The nanobody covered a patch of a Eubacteriales polyketide cyclase where a helical face lay beside a strand and two loops. This surface mixed aromatic and other nonpolar side chains with polar and charged ones. All structures and binding effects described here were computed, and none of the binders was made or tested.

Target sequence: MIVLEIDSVKEFMQHMFQGSMFDRFHLRSCEVTTFATFHIDGRCFDDWFDSDEKRTDETGLVTWNMMKTFVFSWIKGNKVPQKMLFDFCHYMPNGDVGSIQIRYEKEKLQFVTGYMQKEFSLDKKGQEAWDDNCLQFIKKHEIISTQL

Starting binder sequence: EVQLVESGGRLVRTGGSLRLSCAASGSTISDYAVGWFRQAPGKEREVVALISSSGDWTWHADFVKGRFTISRDNAKNTVYLQMNSLKPEDTAVYYCAAGFFYYPFDYWGQGTQVTVSS

In silico complex, binder last:
């Protein structure tokens, strides 16, 4: 697990909502608090889609690309949300799950990695590789951060 | 952006060995995780092996475990699949793919045919 404090909240949010940085990630949950708390549980109901639109995605989760315009409508305007929590994930072919949580509160934004093994193992190389990939991902987007 | 070209696929007898190469150009492969996939006629594409950008983490599908080994040489901008104890059911087009995350991959090669005769 690594924790990055993001230097520019505004630039990061532009990557999330106006760019494509997280578009292919699955969203396990999203919570945004403004005048109320808005919540998405991330579940995708495949029966909604026509047979010619049917997804091959077996996760049962929405992607960020599907949801980002809806979530943006909750935060639009001049006021800053009191709190935001996004739980992104990537299901790997071996059944492991890499995760990224975006945590915003009190004008601070954190990028937090996580890793869940499908089968018990004392080998941490998968987790370490996930953390390294997340650091390279941040670097590719030229995002300035401080590791805590 | 990276372009990937597979090579080394050919006809080989059952029990034989073969080494596939995936040469990268346009960008350094060291920035990316890489996977080998295969697709036999009439079947869906399936993951064979994965390797992290550093090479410290690898994973192999159960149907090739102990027989195939993924490796990388970042100095040569190349990823390999060593295939031993080949079986007729290993006959397929083999693809390499690359991305920051192991799945789904962003960049794909055109594939190389491996045929294992009885």
């Amino acid at each position: 697990m690594i924790v990055l404090e993001i230097d520019s909240v505004k630039e990061f949010m532009q990557h999330m909502f106006q760019g494509s940085m997280f578009d292919r990630f699955h969203l396990r949950s999203c919570e945004v608090t403004t005048f109320a708390t808005f919540h998405i549980d991330g579940r995708c109901f495949d029966d909604w889609f026509d047979s010619d639109e049917k997804r091959t995605d077996e996760t049962g989760l929405v992607t960020w690309n599907m949801m980002k315009t809806f979530v943006f409508s909750w935060i639009k305007g001049n006021k800053v949300p009191q709190k935001m929590l996004f739980d992104f994930c990537h299901y790997m072919p071996n059944g492991d799950v890499g995760s990224i949580q975006i945590r915003y509160e009190k004008e601070k934004l954190q990028f937090v990695t996580g890793y869940m093994q499908k089968e018990f193992s004392l080998d941490k190389k998968g987790q370490e590789a996930w953390d390294d990939n997340c650091l390279q991902f941040i670097k590719k987007h030229e995002i300035i951060s401080t590791q805590l | 952006e990276v372009q990937l070209v597979e090579s080394g696929g050919r006809l080989v007898r059952t029990g034989g060995s073969l080494r596939l190469s995936c040469a990268a150009s346009g960008s350094t492969i060291s920035d990316y995780a890489v996977g080998w996939f295969r697709q036999a006629p009439g079947k869906e594409r399936e993951v064979v092996a994965l390797i992290s950008s550093s090479g410290d983490w690898t994973w192999h599908a159960d149907f090739v475990k102990g027989r195939f080994t993924i490796s990388r040489d970042n100095a040569k901008n190349t990823v390999y699949l060593q295939m031993n104890s080949l079986k007729p059911e290993d006959t397929a087009v083999y693809y390499c793919a690359a991305g920051f995350f192991y799945y789904p991959f962003d960049y794909w090669g055109q594939g190389t045919q491996v045929t294992v005769s009885s």

Residues were numbered sequentially along each chain, not by an antibody scheme. Each candidate was built on and compared with the working design, the best sequence up to that point.

The first candidate combined Trp57→Val in CDR2 with Tyr103→Ser in CDR3. Trp57 had rested against target Met92, Lys125 and Gly126, while Tyr103 had touched target Pro93 and made a backbone hydrogen bond to His90. Introduced into the working design, the pair produced a large predicted loss in binding. The candidate could not be placed reliably on the target. Both mutations removed an aromatic ring, and this comparison could not separate their effects.

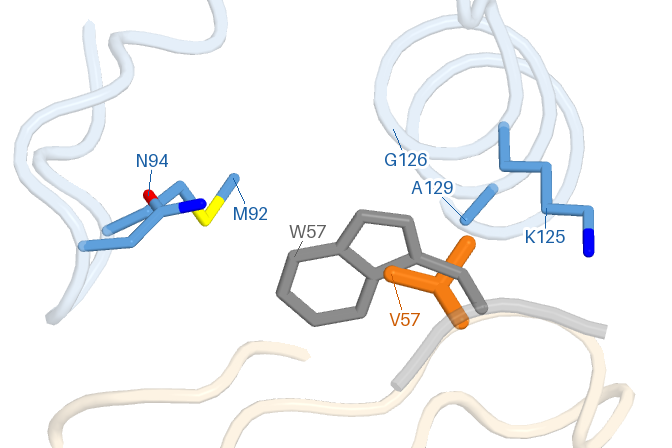
Trp57→Val is shown with the old side chain in gray, the new one in orange, and target Met92, Lys125 and Gly126 in blue. In every panel, a dashed line is a polar contact in that particular model; only those that persist from model to model count as bonds in the text.

Trp57→Ala, on its own, removed the indole that had met target Met92, Lys125 and Gly126. With this variant, computed affinity decreased sharply, and no dependable binding pose emerged. Tryptophan had bridged the target's strand and helix, a gap that a methyl group probably could not span.

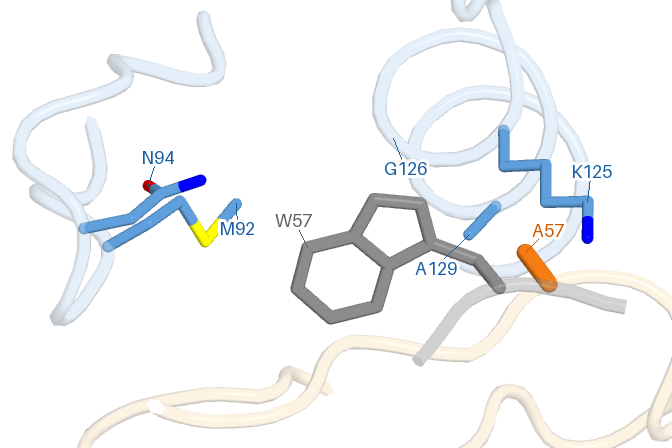
Trp57→Ala is shown beside target Met92, Lys125 and Gly126.

Tyr102→Trp enlarged a CDR3 ring that had leaned on target Met92. In the model, the mutation appeared to leave the binder worse at binding. Its new contacts were uncertain, but the wider indole may have fitted poorly in the space that tyrosine occupied.

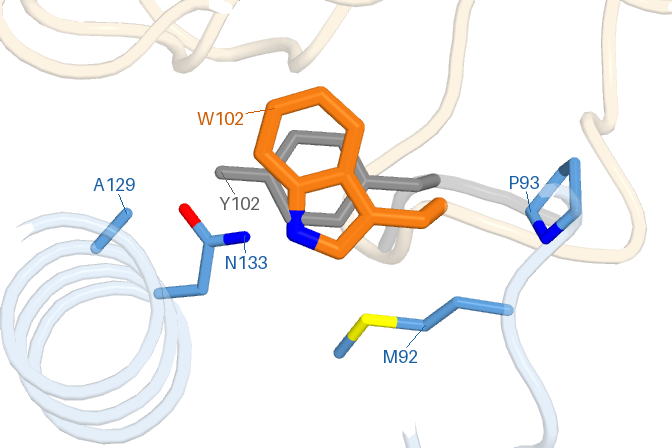
Tyr102→Trp is shown with target Met92, Pro93, Ala129 and Asn133.

Phe101→Glu replaced a CDR3 side chain surrounded by target Phe25, His90, Trp130, Asn133, Cys134 and Phe137. According to the prediction, it made the binder worse at holding the target. No reliable pose was obtained. A carboxylate in this largely aromatic pocket would probably have shed its water with little compensation.

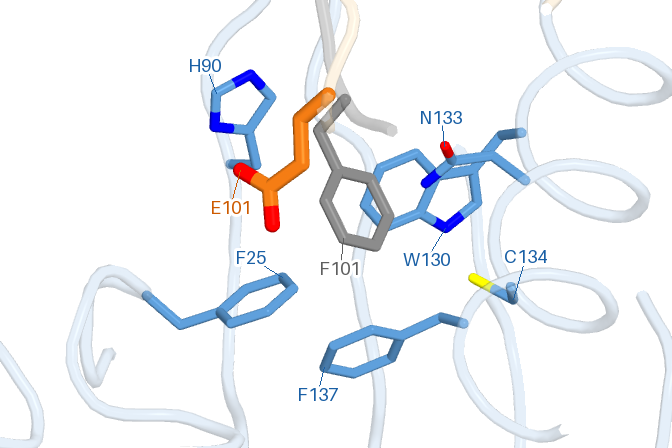
Phe101→Glu is shown among target Phe25, His90, Trp130 and Phe137.

Trp57→Ser put a small polar residue where the binder had contacted target Met92, Lys125 and Gly126. With this mutation, affinity was expected to fall steeply. The binder's placement was again unresolved, and serine, like alanine, presumably offered too little surface to replace the indole.

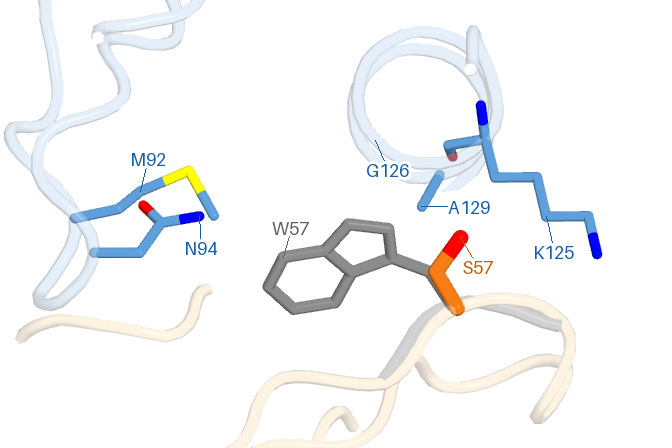
Trp57→Ser, laid onto the working design's pose, is shown near target Met92, Lys125 and Gly126.

Phe101→Ser exchanged the ring that had sat among target Phe25, His90, Trp130 and Phe137 for a short, neutral side chain. Introduced into the working design, it produced a predicted loss in binding. The model gave no trustworthy contacts. Since both serine and glutamate fell short, losing the ring was a likelier common cause than charge.

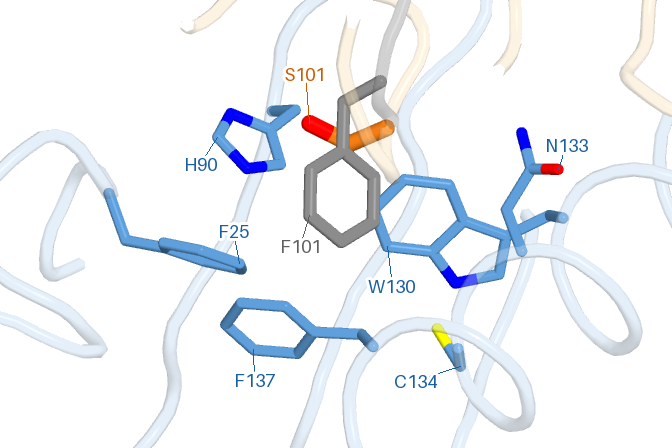
Phe101→Ser is shown with target Phe25, His90, Trp130 and Phe137.

Asp31→Ile altered a CDR1 residue that had only grazed target Gln136. For this variant, predicted affinity increased. Isoleucine settled against Gln136, and its branched hydrocarbon probably covered the glutamine's methylene groups better than a short, hydrated carboxylate had. This candidate replaced the starting sequence as the working design.

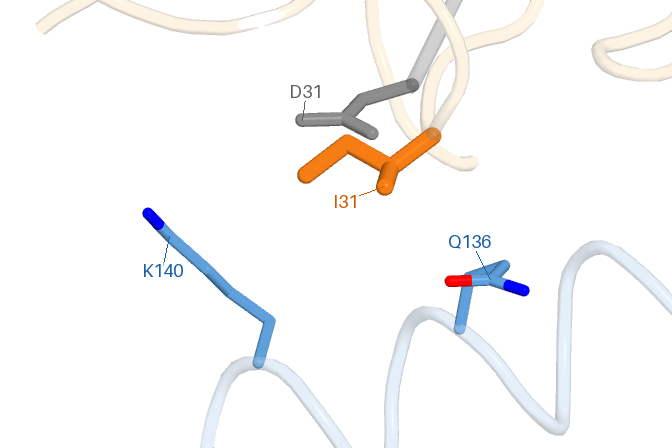
Asp31→Ile is shown beside target Gln136 and Lys140.

Trp57→Val was then applied alone, in a background where the tryptophan touched target Met92, Lys125, Gly126 and Ala129. In the model, it appeared to leave the binder far worse at binding. No pose could be assigned with confidence. Valine was nonpolar yet fared like alanine and serine, suggesting that the site needed the size and flatness of the indole.

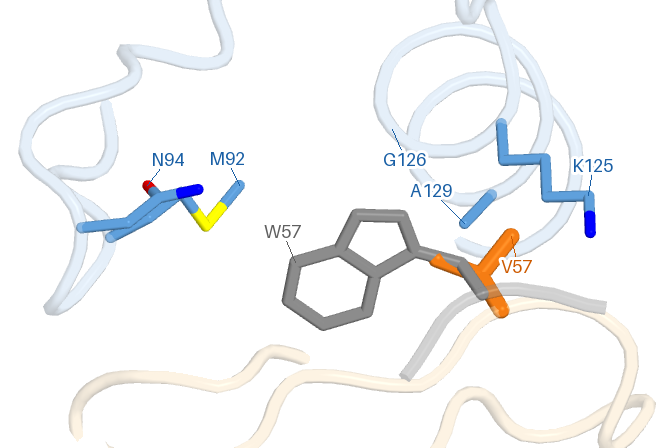
Trp57→Val is shown with target Met92, Lys125, Gly126 and Ala129.

Phe100→Ile changed a CDR3 residue that had lain against target Gln136, Phe137 and Lys140, with a backbone hydrogen bond to Asn133. According to the prediction, the binder became no better or worse at holding the target. Isoleucine touched all four residues, though without the hydrogen bond. Nonpolar bulk seemed sufficient along this part of the helix, and the working design kept phenylalanine.

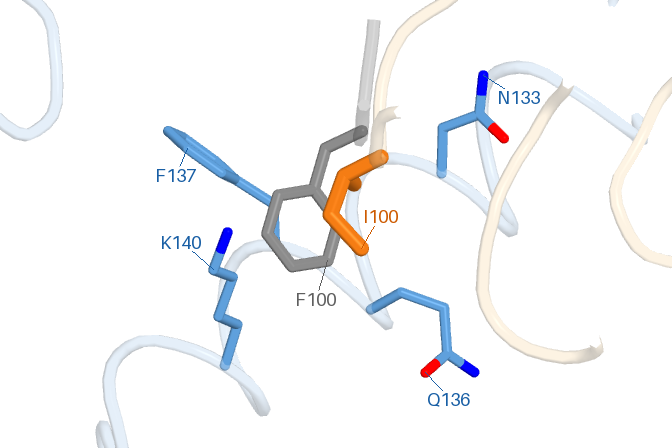
Phe100→Ile is shown against target Asn133, Gln136, Phe137 and Lys140.

Another candidate paired Ile31→Leu with Phe101→Asp. Ile31 had contacted target Gln136, and Phe101 had nestled among target Phe25, His90, Trp130 and Phe137. With both mutations, affinity was expected to drop greatly. The complex could not be modelled reliably. Aspartate in the aromatic pocket was a plausible cause, given the earlier Phe101 replacements, but the leucine's share remained unknown.

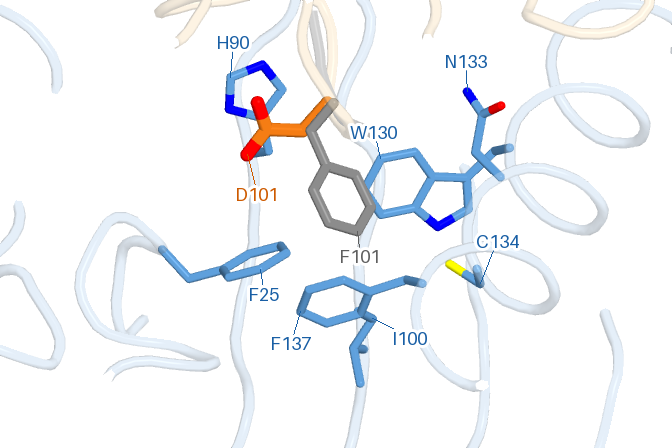
Phe101→Asp is shown among target Phe25, His90, Trp130 and Phe137.

Ala33→Pro in CDR1 came together with Pro104→Met in CDR3. Ala33 had scarcely reached target Asn133, and Pro104 had rested on target Arg24. Introduced into the working design, the two produced a large predicted gain in binding. Pro33 fitted against Asn133, while Met104 made a backbone hydrogen bond to Arg24 and contacted target Arg24, Phe25 and His90. The flexible methionine may have extended the packing around the aromatic pocket, and proline may have filled a small gap or stiffened CDR1. Neither could be credited alone, and both were carried forward.

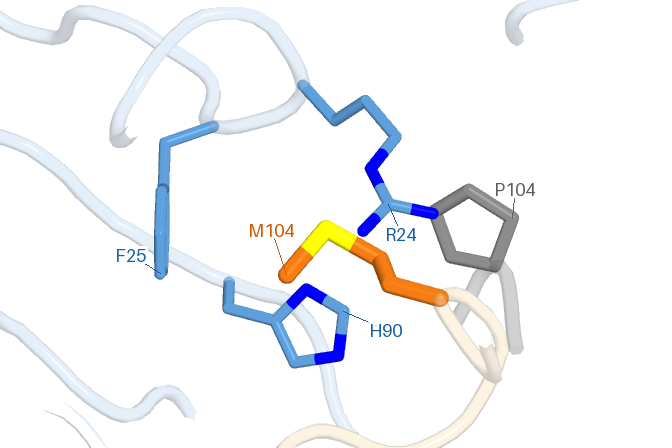
Pro104→Met is shown with target Arg24, Phe25 and His90.

Ser53→Lys and Trp59→Thr both altered CDR2. Ser53 had hydrogen-bonded to target Asp132, and Trp59 had covered target Pro93 and Asn94. For this variant, computed affinity decreased relative to the working design. Lys53 formed a salt bridge with Asp132, but Thr59 only brushed Pro93. Elsewhere, binder Asp56 and Asp106 gained salt bridges to target Lys125 and Lys140, respectively, and binder Tyr102 reached Pro93. Binder Ile31, Pro33 and Trp57 lost their respective contacts with target Gln136, Asn133 and Met92. The added charge pairs apparently did not repay the lost packing, though neither mutation was assessed separately.

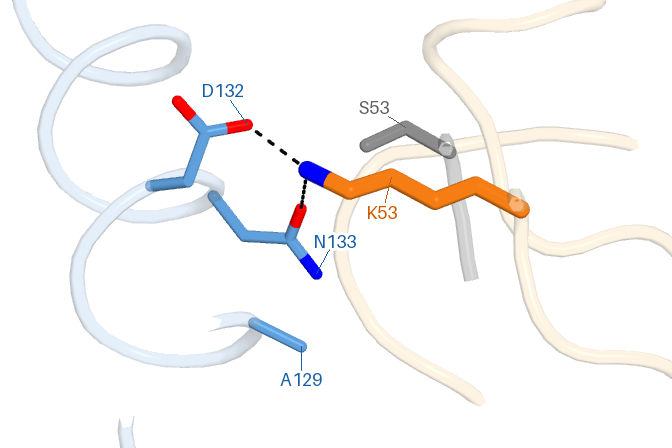
Ser53→Lys is shown near target Ala129, Asp132 and Asn133.

Asp56→Ser removed a charge from a CDR2 residue in marginal contact with target Lys125. In the model, it appeared to leave binding about the same. Serine was just as peripheral, which suggested that neither side chain contributed much, and aspartate stayed.

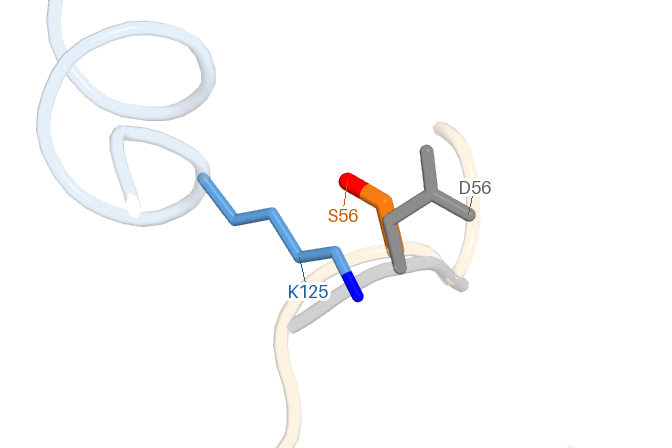
Asp56→Ser is shown beside target Lys125.

Phe105→Met replaced a CDR3 ring that had only skimmed target Arg24. According to the prediction, it made the binder better at holding the target. Methionine also made little contact with Arg24, so its own contacts did not explain the gain. Binder Tyr32 acquired a hydrogen bond to target Lys140, while binder Phe101 lost contact with target Asn133 and Cys134, perhaps reflecting a small adjustment of the loops. The mutation joined the working design.

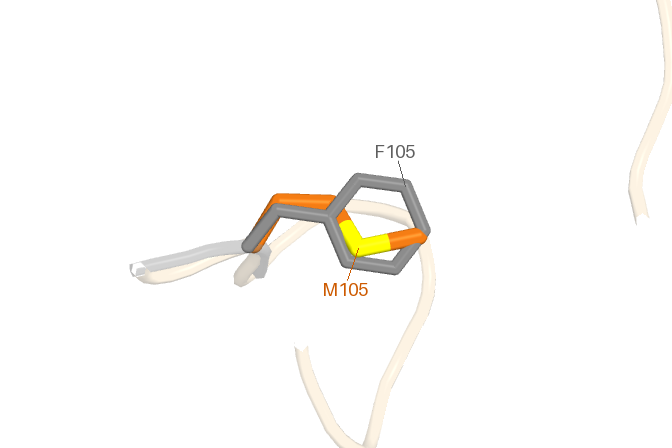
Phe105→Met is shown with no target residue near enough to be drawn.

Pro33→Arg placed a long, charged side chain where the binder's proline had met target Asn133. With this mutation, affinity was expected to decrease greatly. Arginine made only glancing contacts with target Met92, Ala129, Trp130 and Asn133, although binder Phe101 regained its contact with Asn133. The arginine was probably too large for the space and had no acidic partner among those neighbours, so proline was retained.

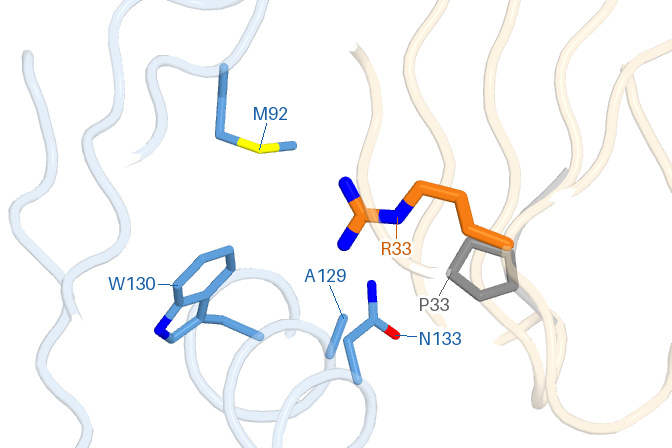
Pro33→Arg is shown among target Met92, Ala129, Trp130 and Asn133.

The best design overall carried Asp31→Ile, Ala33→Pro, Pro104→Met and Phe105→Met. It was predicted to bind far better than the starting sequence, with a confidently modelled interface.

Final binder sequence: EVQLVESGGRLVRTGGSLRLSCAASGSTISIYPVGWFRQAPGKEREVVALISSSGDWTWHADFVKGRFTISRDNAKNTVYLQMNSLKPEDTAVYYCAAGFFYYMMDYWGQGTQVTVSS

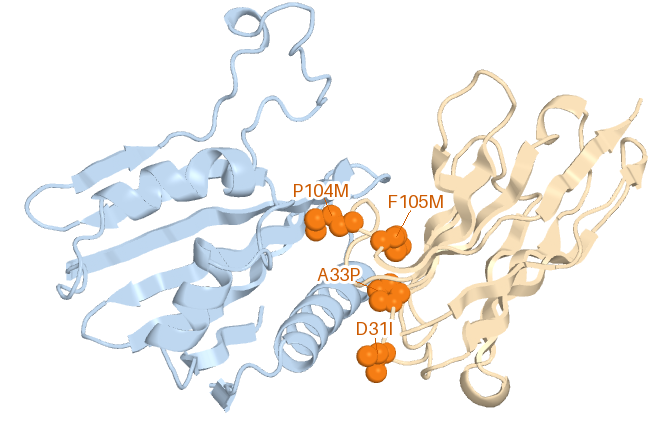
The whole final complex is shown with the target in pale blue, the binder in pale orange, and the side chains that differ from the start as orange spheres.

The predictions favored a binder that met this target with well-fitted nonpolar side chains. Trp57 spanned the target's strand and helix, and Phe101 occupied the pocket lined by target Phe25, His90, Trp130 and Phe137. Both binder positions appeared to need a large aromatic group. Binder position 100 accepted phenylalanine or isoleucine, position 102 preferred tyrosine to tryptophan, and position 31 preferred isoleucine to aspartate. Pro33 and Met104 were favored as a pair, and Met105 seemed to help indirectly. Polar links from binder Tyr32, Ser53 and Asp106 to target Lys140, Asp132 and Arg24, respectively, completed the modelled interface. The changes to avoid in the binder were small residues at 57, small polar or acidic residues at 101, arginine at 33, and the combination of Lys53 with Thr59, which added salt bridges at the expense of packing.